User: What surface of Spore-associated protein A, from Streptomyces, does this minibinder cover?

Target: MRRTLATAAALTLSFTGLGVATAPGAFAATAGASEYGCPGSLIDTYNTPASGEVWGQLRLYYSSANGGTNCAVLLAKKYYGKSHYMEVGINITGSSNNKLDYGAYSYYAGPVTVTSTNGHCIDLGGGEDNGGIWAGRSLKGVHCG

Starting binder: MKVTQYEKVEDAIRAIRRAGPSATLRGLGRDADTGNIVRAFFKDPDGLHVVPLDSPSEAERVLAELEAVQ

Predicted structure:
């Protein structure tokens, strides 16, 4: 199943600049709207791969809930709308409890979420394969706090 | 298409052995930042298999196993 249903439709009927279609108007929960199912606010982005032609964008979201929640997604760019292998993962640095999502997707991979992150560094990464070519990126020991 | 990612190289090697000659190498992936081989991709009748690799020796093990089952 394509993740676009979660992305295009599921900003839970809330989009920046396109409100939930409610009778009183477009009071889209833009500030609280999680893109791609990640709670909180976007705090960083990373092109994948790090250099050369951009295939995708790894996004990191932070919410203060649950002792600090970090959430990641990988957006397709080069192969947007075409089914291809995508993966995204996140863990607290040093932890073996890796939160991973992967599959044949067209639009994005994720969300993947870890809680209780305040005072810890995180590892995150993701990438895509099409035609046996891997285009990915891994960040280890980042966003310590 | 079904996609399977392995957490441990040993599990991928067992899957290659189970698939036997049907397991064929699709390619290797290099990290764009380091140049290191960090993924092996193989296919069998079930679909695509993705093996994260932490070292050159893991890559050699997977490739050797894929060749051995041919």

Model: It lies across strands bearing the target's aromatic Tyr85, Tyr102 and Trp134 and acidic Glu87 and Asp129. All structures and outcomes here are computed predictions, and none is measured.

User: The first mutant swaps binder Met1 to Lys, Arg26 to Tyr and Val50 to Thr. The originals respectively graze target Ala104, form a salt bridge with Asp129 and rest against Tyr85. What happens?

Model: A large predicted loss, with no reliable placement of the binder. Removing a charge pair or putting a hydroxyl into a nonpolar contact could each contribute.

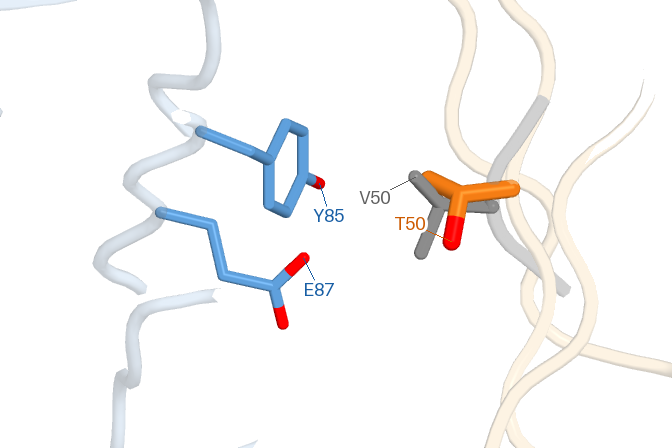
Binder Val50 to Thr near target Tyr85 and Glu87, with the old side chain gray, the new orange and target residues blue. The close-ups each come from a single predicted structure, whose polar contacts are dashed; some don't hold up in repeat predictions, and the text doesn't count them.

User: What about binder Val38 to Phe and Val50 to Tyr? The valines touch target Trp134 and Tyr85, respectively.

Model: Predicted binding is much weaker, and the docking is uncertain. Either new ring may crowd the target's aromatics.

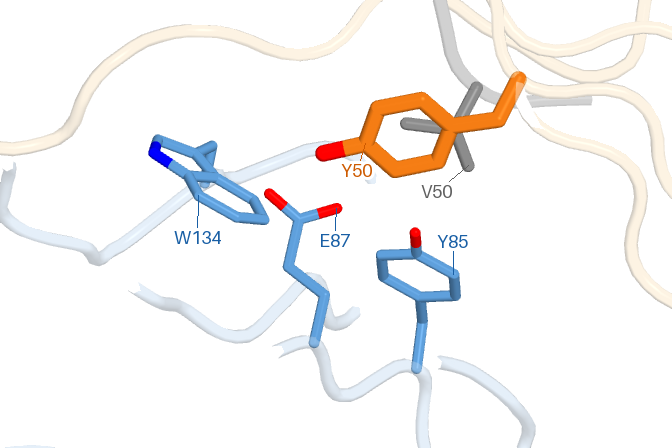
Binder Val50 to Tyr near target Tyr85, Glu87 and Trp134.

User: And Gly27 to Arg, where the binder has no lasting contact?

Model: That brings a large predicted gain. Arg27 lies against target Asp129 and forms a salt bridge, probably the source of the benefit. This becomes the working design.

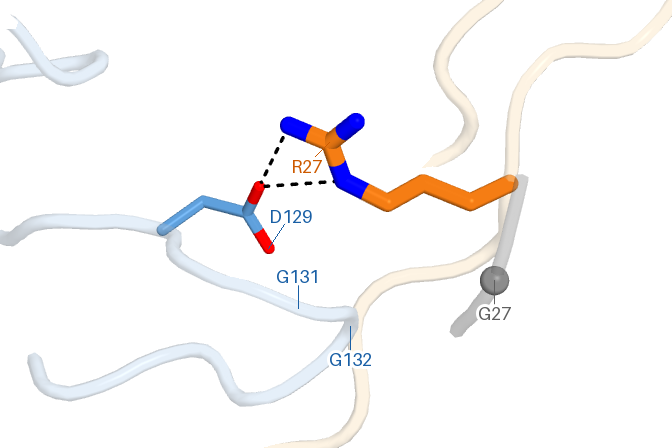
Binder Gly27 to Arg near target Asp129, Gly131 and Gly132.

User: Next, binder Arg30 to Lys and Arg39 to Glu? Arg30 makes backbone hydrogen bonds with target Gly132 and Trp134; Arg39 pairs with Glu87 and touches Trp134.

Model: Predicted binding falls sharply, with no dependable pose. Glu39 would face the like charge of target Glu87, a plausible cause, though it isn't tested alone.

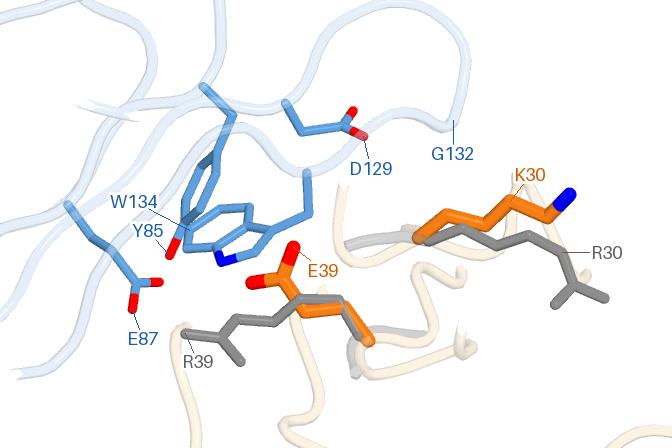
Binder Arg30 to Lys and Arg39 to Glu, overlaid on the earlier pose near target Glu87, Gly132 and Trp134.

User: What if binder Arg39, with those same contacts, goes to Trp by itself?

Model: The predicted loss is large, and the placement unresolved. Tryptophan is bulky and cannot supply the charge that target Glu87 seems to need.

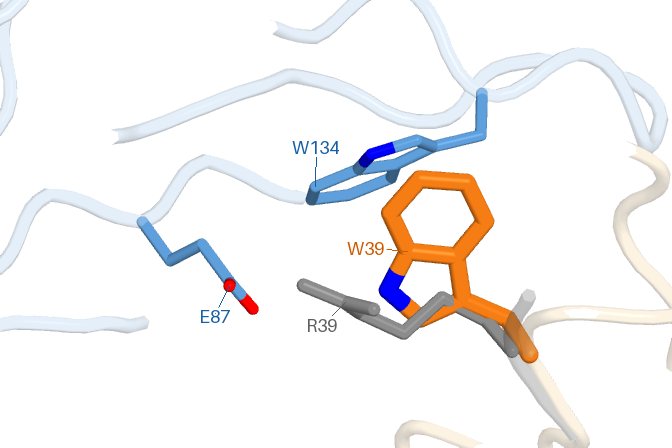
Binder Arg39 to Trp, overlaid on the earlier pose near target Glu87 and Trp134.

User: How about binder Gln5 to Pro and Val50 to Ser? Gln5 hydrogen-bonds to target Tyr85 and Glu87 and both touches Tyr102 and makes a backbone hydrogen bond there; Val50 meets Tyr85.

Model: Predicted binding is far weaker, without a trustworthy pose. Proline cannot donate hydrogen bonds and suits strands poorly, while serine offers little nonpolar surface; either may matter.

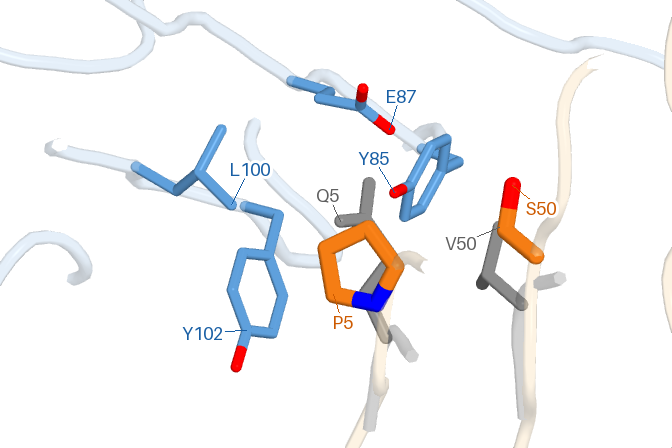
Binder Gln5 to Pro and Val50 to Ser near target Tyr85, Glu87 and Tyr102.

User: And binder Thr4 to Glu, Arg30 to Tyr and Asp33 to Asn? Thr4 brushes target Tyr102, Arg30 has its backbone bonds, and Asp33 hydrogen-bonds to target Ala50 and Ser51.

Model: Together they give a large predicted loss. Glu4 and Tyr30 keep the old contacts, but Asn33 holds only target Ser51, and binder Ala32 leaves target Pro49. A loosened loop may be responsible.

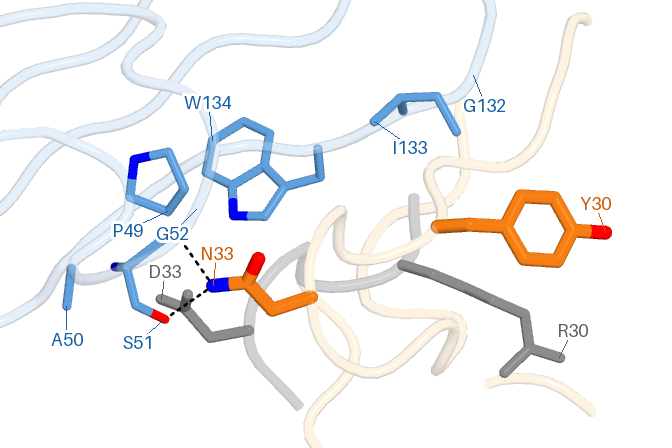
Binder Asp33 to Asn and Arg30 to Tyr near target Pro49, Ala50, Ser51 and Trp134.

User: What of binder Arg27 to Gly, Arg30 to Lys and Val62 to Ile? Arg27 pairs with target Asp129, Arg30 bonds to Gly132 and Trp134, and helical Val62 has no steady contact.

Model: Predicted binding is stronger, making this the working design. The binder shifts: Gly27 skims target Gly132, Lys30 skims Trp134 and Gly136, and Ile62 stays off the interface. Some loop contacts go, but binder Arg26 takes over the Asp129 salt bridge and reaches Gly131. The new seating may explain the gain, which no single swap can claim.

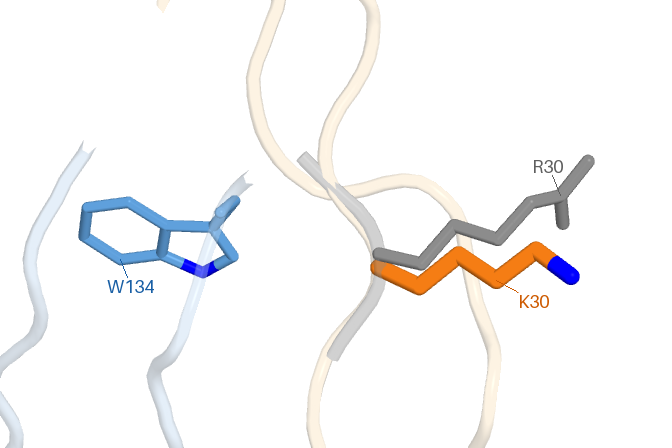
Binder Arg30 to Lys near target Trp134, with the old binder overlaid on the new pose.

User: Now binder Leu28 to Met and Val50 to Ala? Leu28 grazes target Gly132, and Val50 touches Tyr85.

Model: Predicted binding drops steeply, though both contacts persist. Alanine may cover the ring less well, but the contacts don't settle the cause.

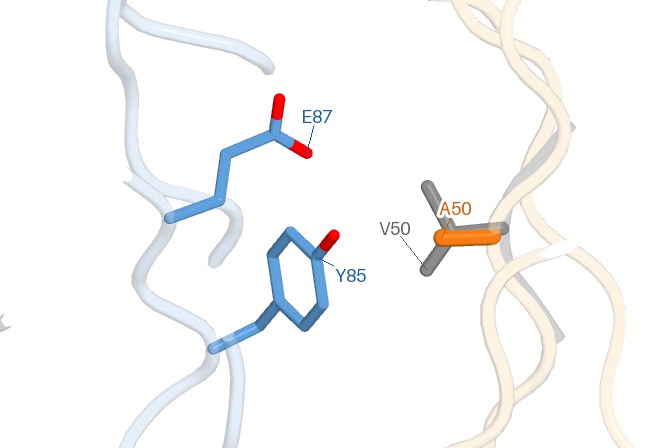
Binder Val50 to Ala near target Tyr85 and Glu87.

User: Suppose binder Arg26 goes to His, Leu28 to Asn and Val50 to Lys. Arg26 pairs with target Asp129 and lines Gly131 and Gly132; the others sit as before.

Model: The result is a large predicted loss and no convincing pose. Histidine is short and mostly neutral, probably a poor partner for Asp129, and the other swaps strip away hydrophobic side chains.

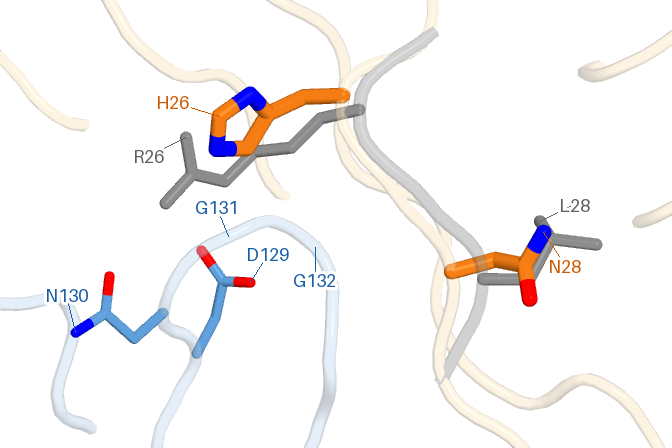
Binder Arg26 to His and Leu28 to Asn, overlaid on the earlier pose near target Asp129, Gly131 and Gly132.

User: And binder Lys30 to Arg with Ala32 to Leu? Lys30 skims target Trp134 and Gly136; Ala32 touches Pro49 and Arg137 and bonds to Gly136's backbone.

Model: Predicted binding is much weaker. Leu32 contacts target Pro49, Trp55, Ile133 and Ala135 and bonds to Trp134's backbone, while Arg30 regains its backbone bonds. However, binder Arg26 loses its close fit against target Asp129, Gly131 and Gly132, suggesting the bulkier loop reseats the binder unfavorably.

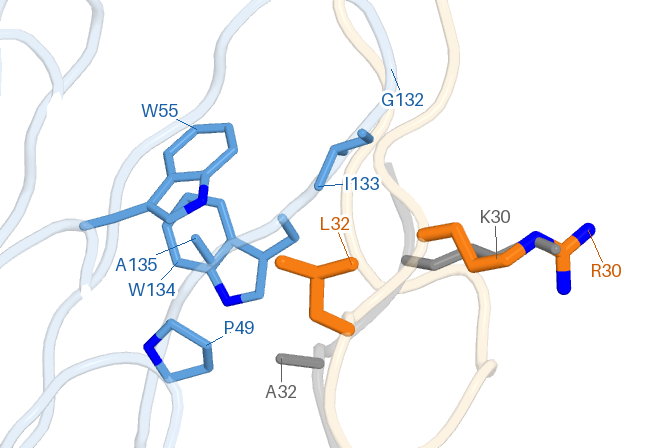
Binder Ala32 to Leu and Lys30 to Arg near target Pro49, Trp55 and Trp134, with the old binder overlaid on the new pose.

User: What about binder Lys30 to Arg with Gln5 to Arg? Lys30 has those light contacts, and Gln5 engages target Tyr85, Glu87 and Tyr102.

Model: This pair yields a predicted gain and becomes the working design. Arg5 forms a salt bridge with target Glu87 and lies along Leu100 and Tyr102. Arg30 only skims the target as lysine did, so Arg5 is the likelier contributor, though not isolated.

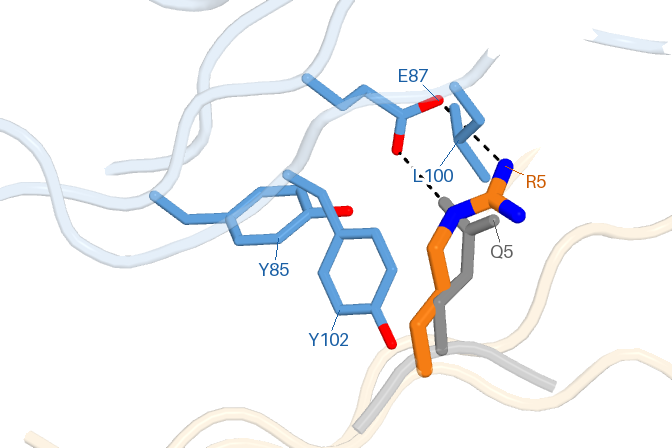
Binder Gln5 to Arg near target Glu87, Leu100 and Tyr102.

User: Then binder Arg5 to Lys, Asp31 to Tyr and Val50 to Leu? Arg5 pairs with target Glu87, Asp31 hydrogen-bonds to Ser138's backbone, and Val50 meets Tyr85.

Model: A large predicted loss follows, with the binder's position uncertain. Lysine keeps the charge but lacks arginine's flat, hydrogen-bonding tip, and the other swaps add bulk; their effects can't be separated.

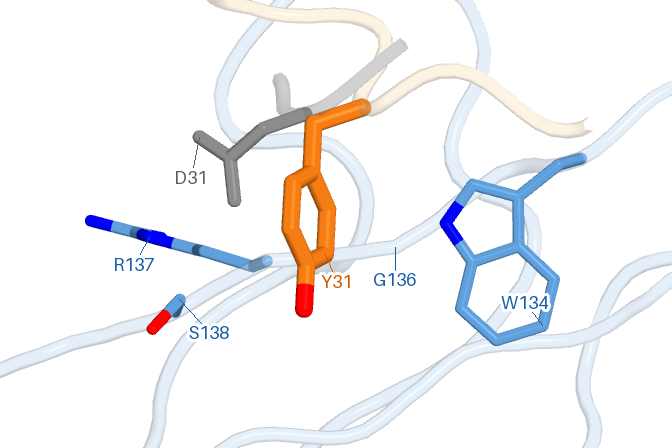
Binder Asp31 to Tyr near target Trp134, Gly136, Arg137 and Ser138.

User: How do binder Val3 to Phe, Leu28 to Thr and Leu48 to Arg fare? Val3 touches target Tyr85, Tyr102 and Gly103, Leu28 grazes Gly132, and Leu48 rests on Tyr85.

Model: Predicted binding is weaker. Phe3 adds target Ala104 and Thr28 brushes Asp129 and Gly132, but Arg48 leaves Tyr85. Lost nonpolar cover there may outweigh the additions.

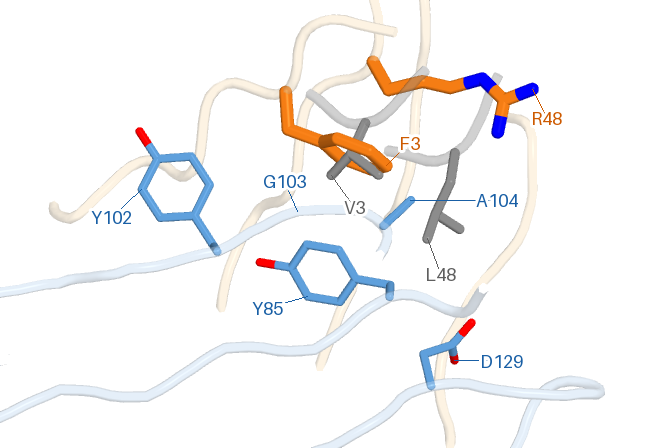
Binder Val3 to Phe and Leu48 to Arg near target Tyr85, Tyr102 and Ala104.

User: And binder Leu28, at the edge of target Gly132, to Tyr alone?

Model: It causes a large predicted loss. Tyr28 still only grazes Gly132, yet binder Asp31 and Ala32 lose their hydrogen bonds to target Ser138 and Gly136. The ring may disturb the loop indirectly.

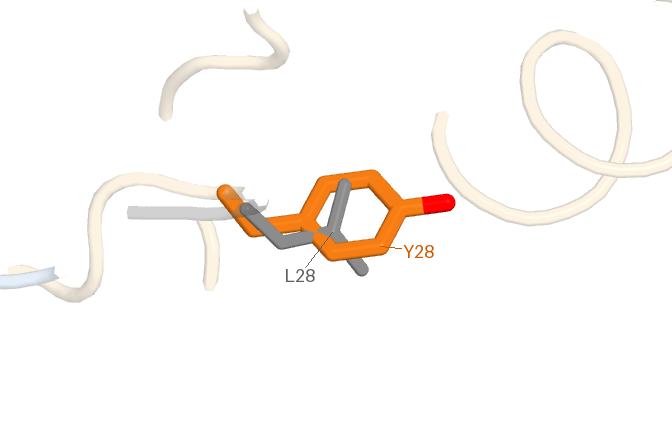
Binder Leu28 to Tyr, with the old binder overlaid on the new pose and no target residue close enough to draw.

User: What about binder Arg26 to Lys and Asp31 to Ser? They hold target Asp129 and Ser138, respectively.

Model: Predicted binding weakens. Lys26 makes no lasting contact, and Ser31 just brushes target Trp134. The binder shifts, gaining backbone bonds to target Gly132 and Trp134 but losing the Gly136 bond, the Leu100 contact and a salt bridge from binder Asp33 to target Arg137. Positive charge alone seems insufficient at binder position 26, though Ser31 may share the blame.

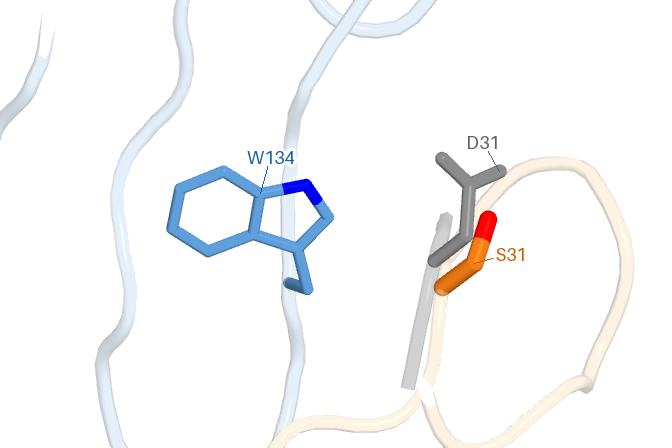
Binder Asp31 to Ser near target Trp134, with the old binder overlaid on the new pose.

User: And binder Arg39, which pairs with target Glu87 and touches Trp134, to Met?

Model: Predicted binding is far weaker. Met39 keeps Trp134 but loses the salt bridge, and the binder's loop releases target Gly136, Arg137 and Ser138. As with Trp39, the missing charge is the likely cause.

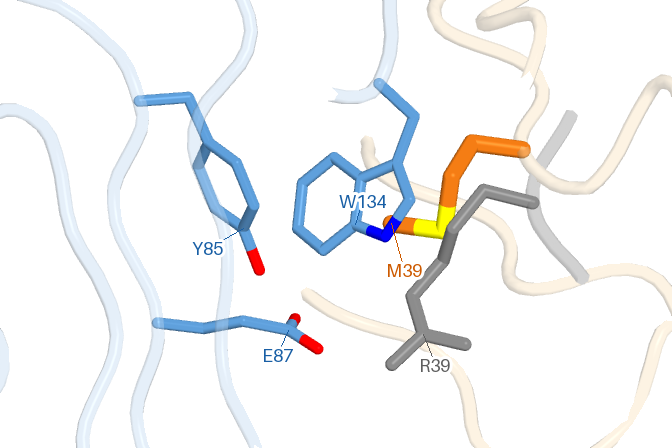
Binder Arg39 to Met near target Tyr85, Glu87 and Trp134.

User: How about binder Arg5 to Asn and Ala32 to Asn? Arg5 spans target Glu87, Leu100 and Tyr102; Ala32 meets Pro49 and Gly136.

Model: There is a large predicted loss and no settled pose. Asn5 may be too short for Glu87, and Asn32 too polar beside Pro49.

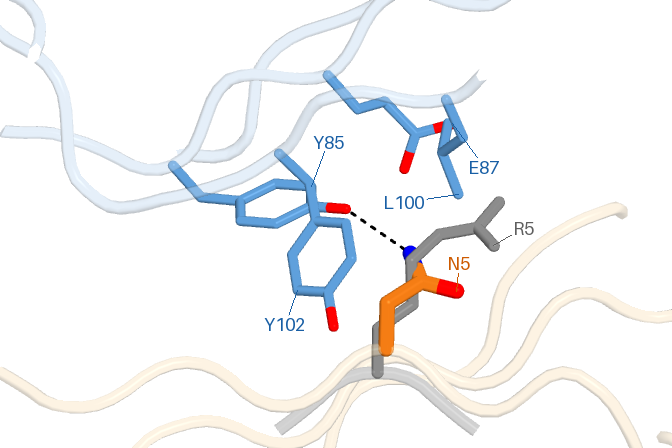
Binder Arg5 to Asn near target Glu87, Leu100 and Tyr102.

User: And binder Arg5, with those same partners, to Ile alone?

Model: Predicted binding falls a long way. Ile5 still touches target Leu100 and Tyr102 but offers Glu87 nothing. Both glutamine and arginine engage that acid, so a polar partner appears important.

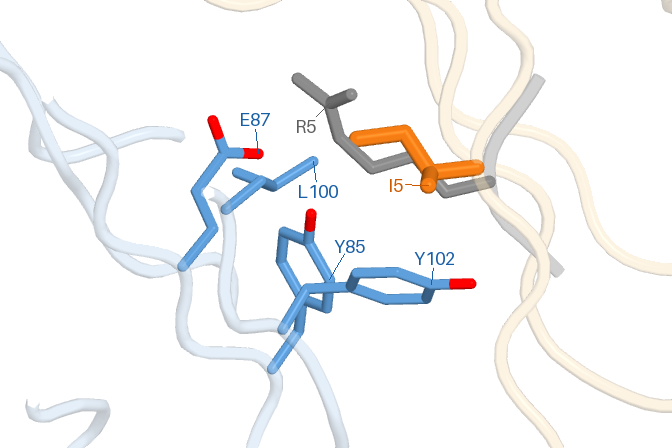
Binder Arg5 to Ile near target Glu87, Leu100 and Tyr102.

User: Which design comes out best, and what does this target want?

Model: The working design that introduced Arg5 leads, with a confidently modelled interface and much stronger predicted binding than the start. Its only net swaps are Gln5 to Arg and Val62 to Ile.

Final binder: MKVTRYEKVEDAIRAIRRAGPSATLRGLGRDADTGNIVRAFFKDPDGLHVVPLDSPSEAERILAELEAVQ

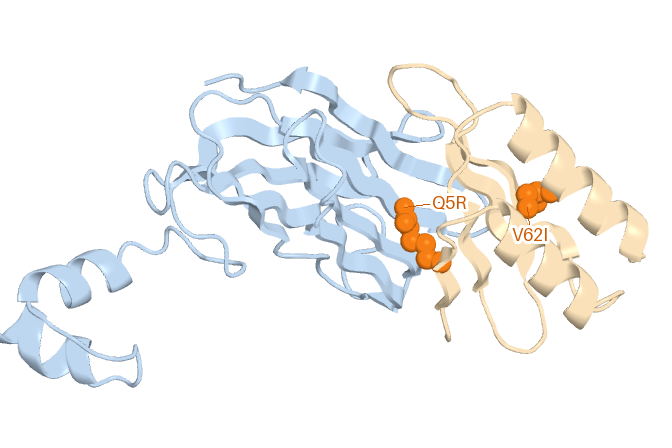
The final complex, with the target pale blue, the binder pale orange and side chains differing from the start as orange spheres.

The predictions favor arginines facing the target's acids: binder Arg5 and Arg39 at Glu87, and Arg26 at Asp129. Their long side chains also lie against nearby target residues, including Tyr102 and Trp134. Nonpolar binder Val3, Phe41, Leu48 and Val50 cover target Tyr85. In the binder's loop, Asp31, small Ala32 and Asp33 hold target Ser138, Gly136 and Arg137, respectively.

The predictions disfavor nonpolar replacements at binder positions 5 and 39, and tyrosine at 28. With less certainty, because those swaps come in combinations, they also argue against shortening Arg26, enlarging Ala32, or replacing Leu48 or Val50.